Biochemist: How does a helical binder grip a surface made largely of β-strands, where aromatic and aliphatic side chains lie among amides and acids? It has to cover the greasy parts without stranding polar groups. That is the problem posed by this putative cytoplasmic protein from Alcanivoracaceae.

The target sequence, possibly a single domain, is: MALSATIYHASLDIADSDRNFYGHERLTLALHPSETAERMVARLLAWCLFNDQLDPPLTFGSGISTPNEPDLWRRDLLDNVQHWIDVGEPDADRVRKACLRSKRVTVLPYGRAWAQWWKRHEKDISRMERADVIALPWQEVGTLATALPRTFTWQVNTSDGALYIVDHRGEMTTLHPDVIKPFAG

The starting minibinder, 92 residues long, is: RRRSSSSRRRRRRRRRRREYRRQLDNMSPEEKVSFAKNIWLNVKFALAFKDKMSKKTIKKHIENFKIVAELLGYDELAEYAQKLLEEVEKEN

Predicted structure:
């Protein structure tokens, strides 16, 4: 707790009809001491939404919002950033710098007040052709983060852009990502 | 104007069927069974989440399974899928 991350092990039983992949995936998530369970769940949801089974694969970054690393990214063999994914509410300067390095940048706000963040940055980010913004519903993120054990299993179906999850407690949660700014290019 | 909405639906179904046939033709018998089971997983989720998943998406999953079952010669499963479609059509 004091100086090191808490390690979580997620087992995902996946039926992704949108990208036509089905399987069992095991992920290790490091919860940073200053990170909330909700933020870690947002990172896991981002993986479910954007894992496309490409090689090299989508991976988690090593820290929280560090200048040189996103929360998740996919790089090619030449280290070109194909997809930069931040969960939360980065300022426009961080998004702009990410767009200079990346073929696509996705921002996934998950907080209750994300609209206030968007109002502050909407003008700048809307001009960035490489950036999209997809809000995760805060209530469902909070539900999925509730009583999350260190080792857990979710069953996840992706259909028409929505996630249908049987979570670690056996509860059924439906999550509709809200596309605030679609990817232009 | 090309075709009516009913005609467009039939054309889309034919395209989907061709896509599945192409995929299945590249599979071993074991892979075909696994593929059918994976497509069925979408139906299982749709039935479990029927109050939350849209009727359009539920029908799409059942129709996709029916097509795969037909292509693989699983006639009883294709008829079961048709029964499920009719049940979903009756619900508001």
């Amino acid at each position: 707790m004091a100086l090191s991350a808490t390690i979580y092990h997620a087992s995902l039983d996946i039926a992704d009809s949108d990208r036509n992949f089905y399987g069992h995936e095991r992920l290790t998530l490091a919860l940073h001491p200053s990170e909330t369970a909700e933020r870690m769940v947002a990172r896991l949801l981002a993986w479910c939404l954007f894992n496309d089974q490409l090689d090299p694969p989508l991976t988690f970054g090593s820290g929280i919002s560090t200048p040189n690393e996103p929360d998740l990214w996919r790089r090619d063999l030449l280290d070109n950033v194909q997809h930069w994914i931040d969960v939360g509410e980065p300022d426009a300067d961080r998004v702009r710098k990410a767009c200079l390095r990346s073929k696509r940048v996705t921002v996934l706000p998950y907080g209750r007040a994300w609209a206030q963040w968007w109002k502050r940055h909407e003008k700048d980010i809307s001009r960035m052709e490489r950036a999209d913004v997809i809000a995760l519903p805060w209530q469902e993120v909070g539900t999925l983060a509730t009583a999350l054990p260190r080792t857990f299993t979710w069953q996840v179906n992706t259909s028409d852009g929505a996630l249908y999850i049987v979570d670690h407690r056996g509860e059924m949660t439906t999550l509709h990502p809200d596309v605030i700014k679609p990817f232009a290019g | 104007r090309r075709r009516s909405s009913s005609s467009r639906r039939r054309r889309r179904r034919r395209r989907r069927r061709r896509e599945y046939r192409r995929q299945l033709d590249n599979m071993s018998p074991e892979e075909k069974v696994s593929f059918a089971k994976n497509i069925w997983l979408n139906v299982k989720f749709a039935l479990a989440f029927k109050d939350k998943m849209s009727k359009k998406t539920i029908k799409k999953h059942i129709e996709n399974f029916k097509i795969v079952a037909e292509l693989l010669g699983y006639d009883e499963l294709a008829e079961y899928a048709q029964k499920l479609l009719e049940e979903v059509e009756k619900e508001n």

Structural biologist: All the structures and binding effects here are computed, not measured. The binder starts with helix 2 against the strands and helix 3 reaching toward the target's Ser159 and Asp160. Each trial is compared with the parent sequence, meaning the best design so far.

Biochemist: Which way does affinity move with p.Asn38Glu + p.Phe45His + p.Lys52Gln?

Structural biologist: Sharply downward in the prediction, with no reliable bound arrangement. In helix 2 of the parent, Asn38 rests on target Tyr22, Phe45 covers target Ala15, Gln155, Val156 and Asn157, and Lys52 only grazes the surface. A smaller, polar ring at 45 could be costly, but the substitutions cannot be judged separately.

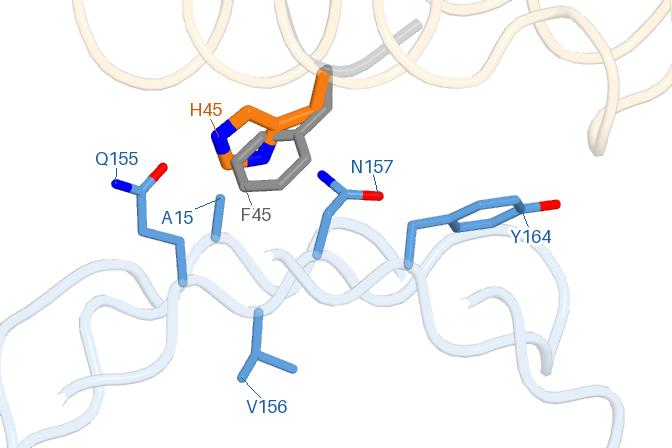
The p.Phe45His site, overlaid on the parent's pose near target Ala15, Gln155 and Asn157, with the old side chain gray, the new one orange and target residues blue. The close-ups each come from a single predicted structure, whose polar contacts are dashed; only those that persist from model to model count as bonds in the text.

Biochemist: If we make p.Phe35Tyr, do we lose affinity?

Structural biologist: Yes, predicted affinity falls a long way. Neither ring at this helix 2 position keeps a steady contact with the target, so the contacts leave the loss unexplained.

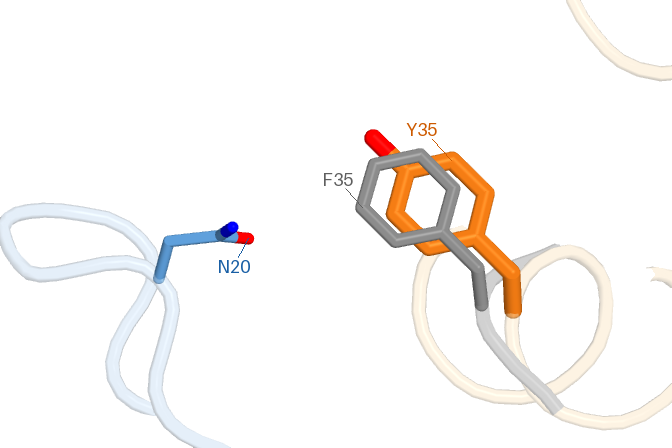
The p.Phe35Tyr substitution with target Asn20.

Biochemist: Does p.Ala48Trp reduce the binder's affinity?

Structural biologist: No, modeled affinity increases. Alanine in helix 2 scarcely reaches target Met172, whereas tryptophan lies against target Gln155 and Val166. The binder's Phe45 also gains contact with target Tyr164. The broad indole probably fills space that a methyl group leaves empty. This variant becomes the parent sequence.

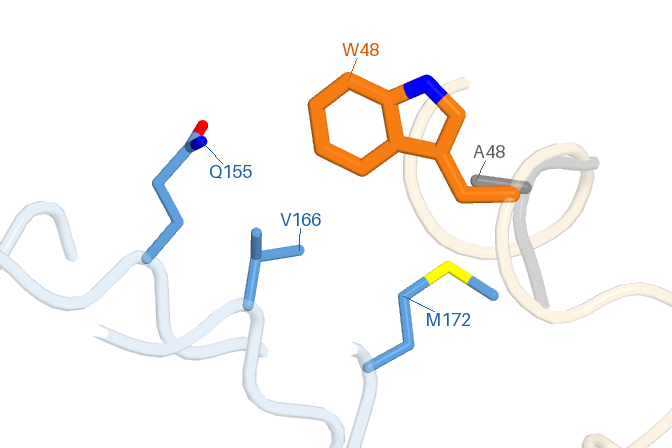
The p.Ala48Trp substitution with target Gln155, Val166 and Met172.

Biochemist: Would you expect p.Asn38Glu + p.Leu41Phe + p.Met53Arg to loosen the binder's hold?

Structural biologist: Yes, greatly, and the complex is no longer predicted with confidence. The parent's Asn38 meets target Tyr22, Leu41 meets Ala15, and Met53, in the loop after helix 2, meets Tyr164. Added charge or bulk might disturb any of these contacts, so the parent stays.

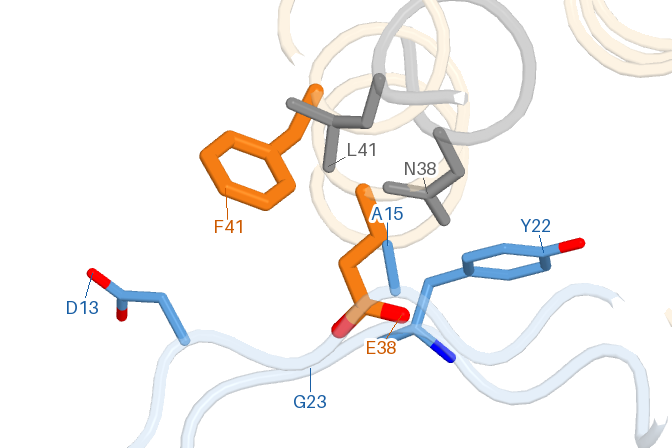
The p.Asn38Glu and p.Leu41Phe sites with target Asp13, Ala15, Tyr22 and Gly23.

Biochemist: Does p.Asn38Tyr favor binding or disfavor it?

Structural biologist: It disfavors it, by the prediction, and is not kept. Tyrosine retains asparagine's contact with target Tyr22 and extends to Gly23. The contacts give no reason for the decline, but they do show that touching more surface need not help.

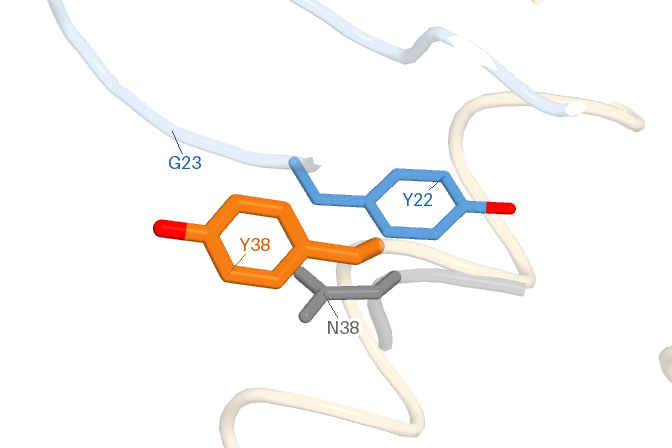
The p.Asn38Tyr substitution with target Tyr22 and Gly23.

Biochemist: In which direction does p.Phe45Leu take affinity?

Structural biologist: Steeply downward in the model, which finds no dependable pose. The parent's phenylalanine spans target Gln155, Val156, Asn157 and Tyr164. Leucine is also hydrophobic, so I infer that the ring's size and flat face matter.

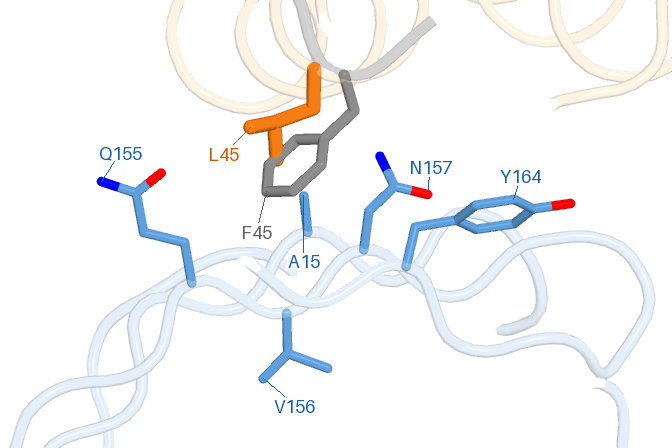
The p.Phe45Leu substitution with target Gln155, Val156, Asn157 and Tyr164.

Biochemist: Do we lose affinity with p.Lys60Arg?

Structural biologist: No, predicted affinity is roughly kept. Either cation can form the salt bridge from helix 3 to target Asp160, although the binder's Phe45 loses touch with target Tyr164 in this variant. With no clear gain, lysine stays.

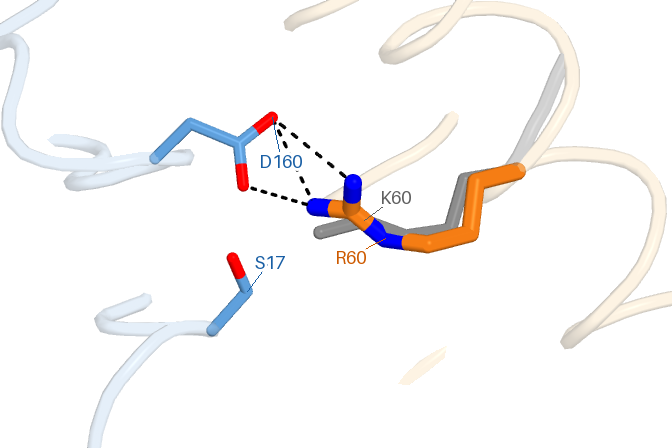
The p.Lys60Arg substitution with target Ser17 and Asp160.

Biochemist: Does p.His61Trp reduce affinity for the target?

Structural biologist: Yes, computed affinity drops heavily, and the binder's placement becomes uncertain. His61, in helix 3, hydrogen-bonds to target Ser159. Tryptophan is much larger and cannot accept a hydrogen bond as histidine can, so it may crowd this polar spot.

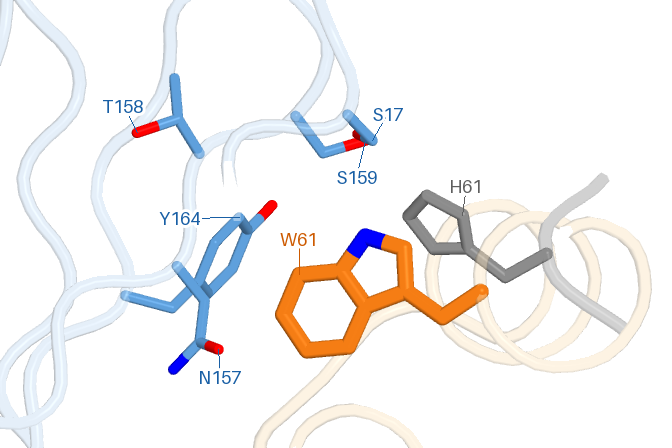
The p.His61Trp substitution with target Ser17, Asn157, Ser159 and Tyr164.

Biochemist: Would you expect p.Tyr20Phe + p.Asn38Tyr + p.His61Asn to loosen the hold?

Structural biologist: No, the predicted hold tightens, and all three substitutions join Trp48 in the new parent sequence. Position 20 in helix 1, previously without a steady contact, now lies against target Asn20 and Tyr22. Tyr38 reaches beyond target Tyr22 to Asp13, Gly23 and His24. Asn61 keeps the hydrogen bond to target Ser159 and adds one to Asn157, while the binder's Asn42 gives up its bond to that residue.

Elsewhere, the binder's Gln23 bonds to the backbone of target Asn20, Phe35 meets target Tyr22, and Leu41 meets target Asp13. Since p.Asn38Tyr alone is unfavorable, its effect seems to depend on its companions, and no single substitution earns the credit.

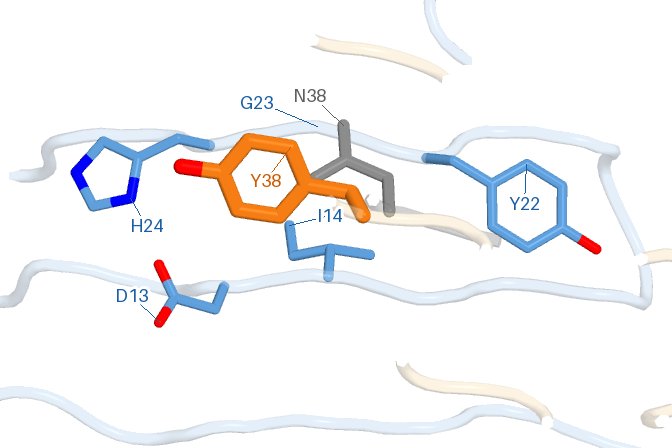
The p.Asn38Tyr site, with the old binder overlaid on the new pose, beside target Asp13, Tyr22, Gly23 and His24.

Biochemist: Is p.Trp48Arg favorable or unfavorable for binding?

Structural biologist: Strongly unfavorable in the prediction, with no convincing complex. Trp48 now rests on target Val166. Arginine has the reach, but a flexible, charged side chain probably makes a poor cover for valine.

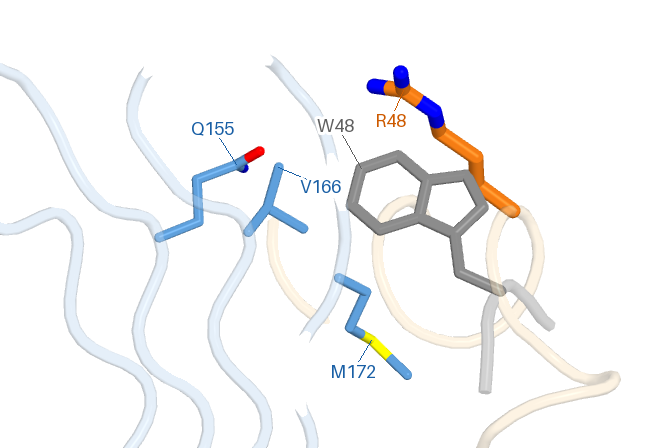
The p.Trp48Arg substitution with target Gln155, Val166 and Met172.

Biochemist: Where does affinity go with p.Trp48Arg + p.Thr57Ser + p.Lys60Arg?

Structural biologist: Far downward, as computed, and the pose is unresolved. In helix 3 of the parent, Thr57 hydrogen-bonds to target Asp160, while Lys60 touches target Ser17 and pairs with Asp18 and Asp160. Both replacements are conservative. Losing Trp48 from target Val166 is very damaging by itself, so we learn little about them.

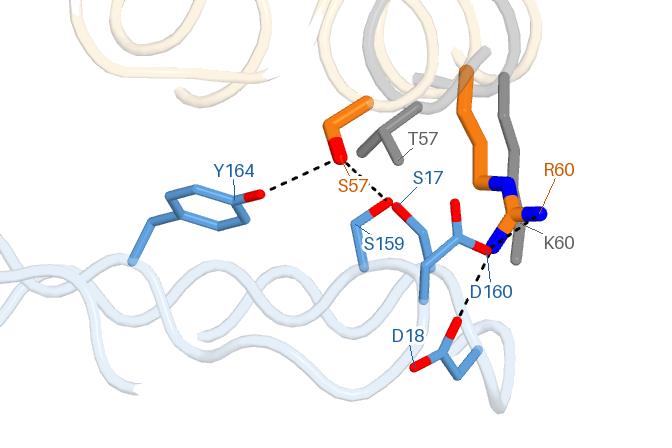
The p.Thr57Ser and p.Lys60Arg sites with target Ser17, Asp18 and Asp160.

Biochemist: If we make p.Leu41Tyr, is affinity lost?

Structural biologist: Yes, much of it, according to a prediction that cannot place the binder reliably. Leu41 fits against target Asp13 and Ala15. A long, rigid phenol may be too large for the space between helix and strand.

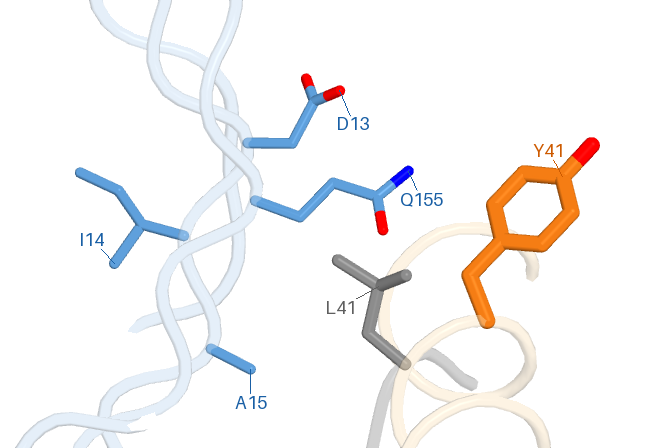
The p.Leu41Tyr substitution with target Asp13, Ile14, Ala15 and Gln155.

Biochemist: Does p.Phe45Leu reduce affinity in the current parent?

Structural biologist: Yes, predicted affinity decreases greatly. Phenylalanine covers target Gln155, Val156, Asn157, Tyr164 and Val166, whereas leucine keeps only Asn157. The binder's Leu41 loses target Ala15, and its Asn42 trades hydrogen bonds to target Ser17 and Tyr22 for one to Asn157 and a contact with Ala15. The ring therefore seems to help seat the helix around it.

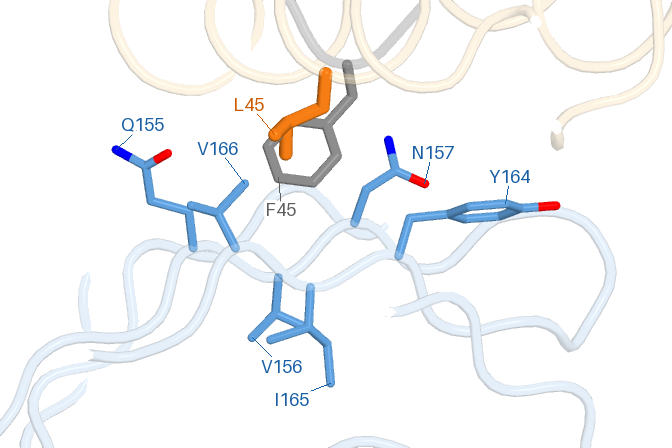
The p.Phe45Leu substitution with target Gln155, Asn157, Tyr164 and Val166.

Biochemist: Should p.Phe20Tyr loosen the binder's hold?

Structural biologist: No, the modeled hold is about the same, and Phe20 stays. Tyrosine keeps the packing against target Asn20 and Tyr22 and adds hydrogen bonds to both, but the binder's Asn42 loses its contacts with Tyr22. Those changes may cancel. Because this restores the starting residue, the earlier gain does not appear to require phenylalanine.

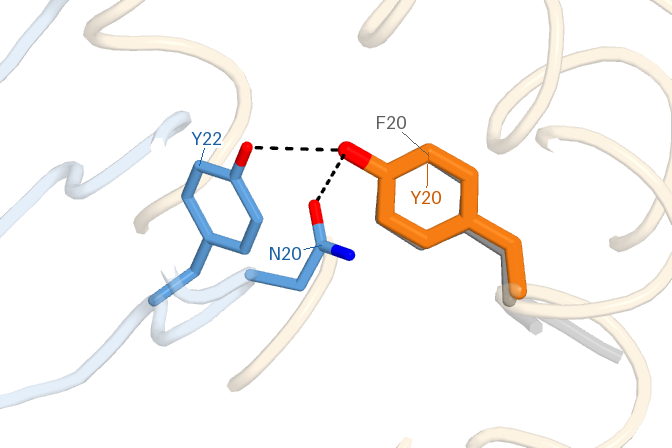
The p.Phe20Tyr substitution with target Asn20 and Tyr22.

Biochemist: Does p.Lys60Arg favor or disfavor binding in this parent?

Structural biologist: Neither, the prediction suggests, so lysine remains. Arginine preserves the salt bridges to target Asp18 and Asp160, and hydrogen-bonds to the backbone of Ser17, where lysine simply rests against that residue. The positive charge probably matters more than the group carrying it.

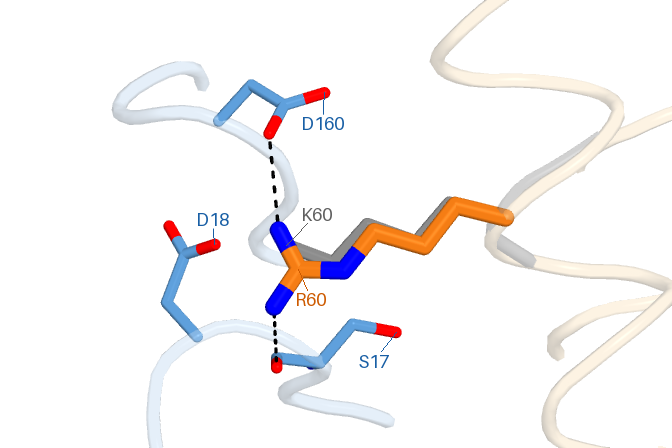
The p.Lys60Arg substitution with target Ser17, Asp18 and Asp160.

Biochemist: Which way does affinity move with p.Gln23Tyr + p.Ile39Tyr + p.Lys52His?

Structural biologist: A long way down in the model, leaving no trustworthy pose. The parent's Gln23 bonds to the backbone of target Asn20, Ile39 in helix 2 leans on target Tyr22, and Lys52 just brushes target Tyr164 and Thr174. The new tyrosines could crowd the region around Tyr22, though no cause is isolated.

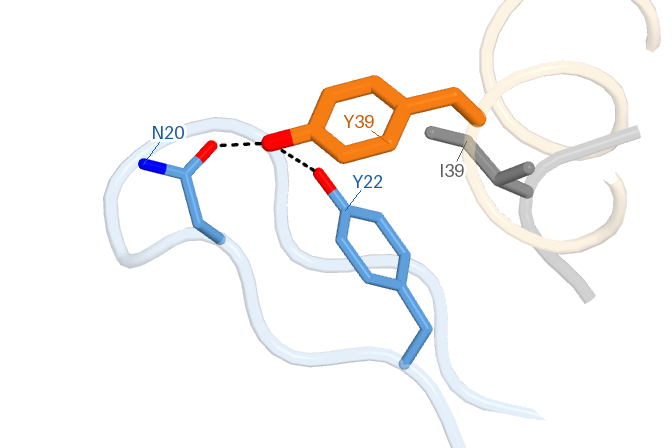
The p.Ile39Tyr site with target Asn20 and Tyr22.

Biochemist: Do we lose affinity if we make p.Tyr38Lys + p.Phe45Tyr + p.Thr57Asn?

Structural biologist: Yes, predicted affinity falls steeply, and the binding mode is uncertain. This replaces the ring lying over target Asp13, Tyr22, Gly23 and His24, adds a hydroxyl to the ring beside target Val156 and Val166, and alters a hydrogen-bond partner of target Asp160. Any of these could contribute.

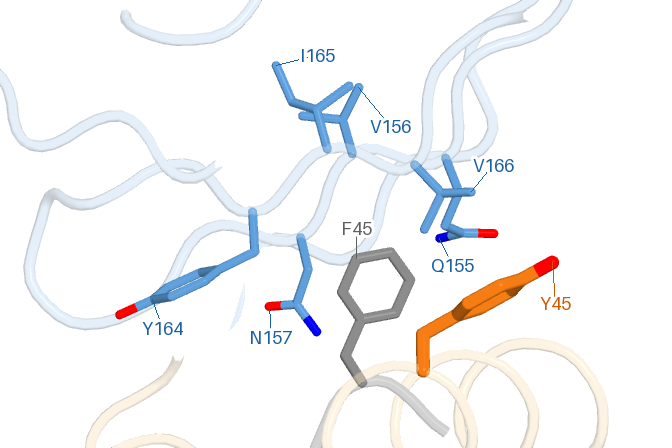
The p.Phe45Tyr site with target Val156, Asn157, Tyr164 and Val166.

Biochemist: Which design comes out best overall?

Structural biologist: The one carrying p.Tyr20Phe + p.Asn38Tyr + p.Ala48Trp + p.His61Asn. It is predicted to bind far better than the starting design, and its interface is modeled with confidence.

Its sequence is: RRRSSSSRRRRRRRRRRREFRRQLDNMSPEEKVSFAKYIWLNVKFALWFKDKMSKKTIKKNIENFKIVAELLGYDELAEYAQKLLEEVEKEN

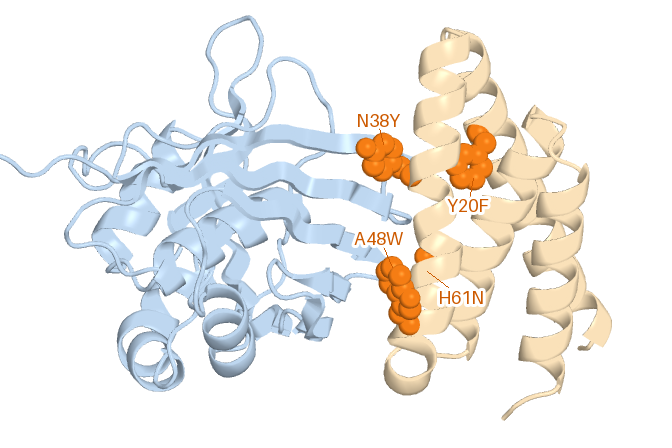
The whole final complex, with the target pale blue, the binder pale orange and side chains that differ from the start as orange spheres.

Biochemist: So what does this target want from a binder?

Structural biologist: The predictions favor an aromatic core on helix 2. Phe45 spreads across the target's strands from Gln155 to Val166, Trp48 covers Val166, and Phe49 meets Tyr164, Val166 and Met172, although position 49 is never varied. Beside them, Leu41 suits the space over target Ala15.

At one end, the models surround target Tyr22 with the binder's Phe35, Tyr38, Ile39, Asn42 and either phenylalanine or tyrosine at 20. Tyr38 is favored only in combination, here with Asn61. At the other end they favor polar partners: compact Asn61 for target Asn157 and Ser159, Thr57 for Asp160, and lysine or arginine at 60 for Asp18 and Asp160.

On the binder, the predictions argue against leucine at 45, arginine at 48, tyrosine at 41 and tryptophan at 61. Tyrosine at 35 also fares badly in the starting design, for no evident reason. Size and shape seem to matter as much as hydrophobicity, and an added contact is no guarantee of better predicted binding.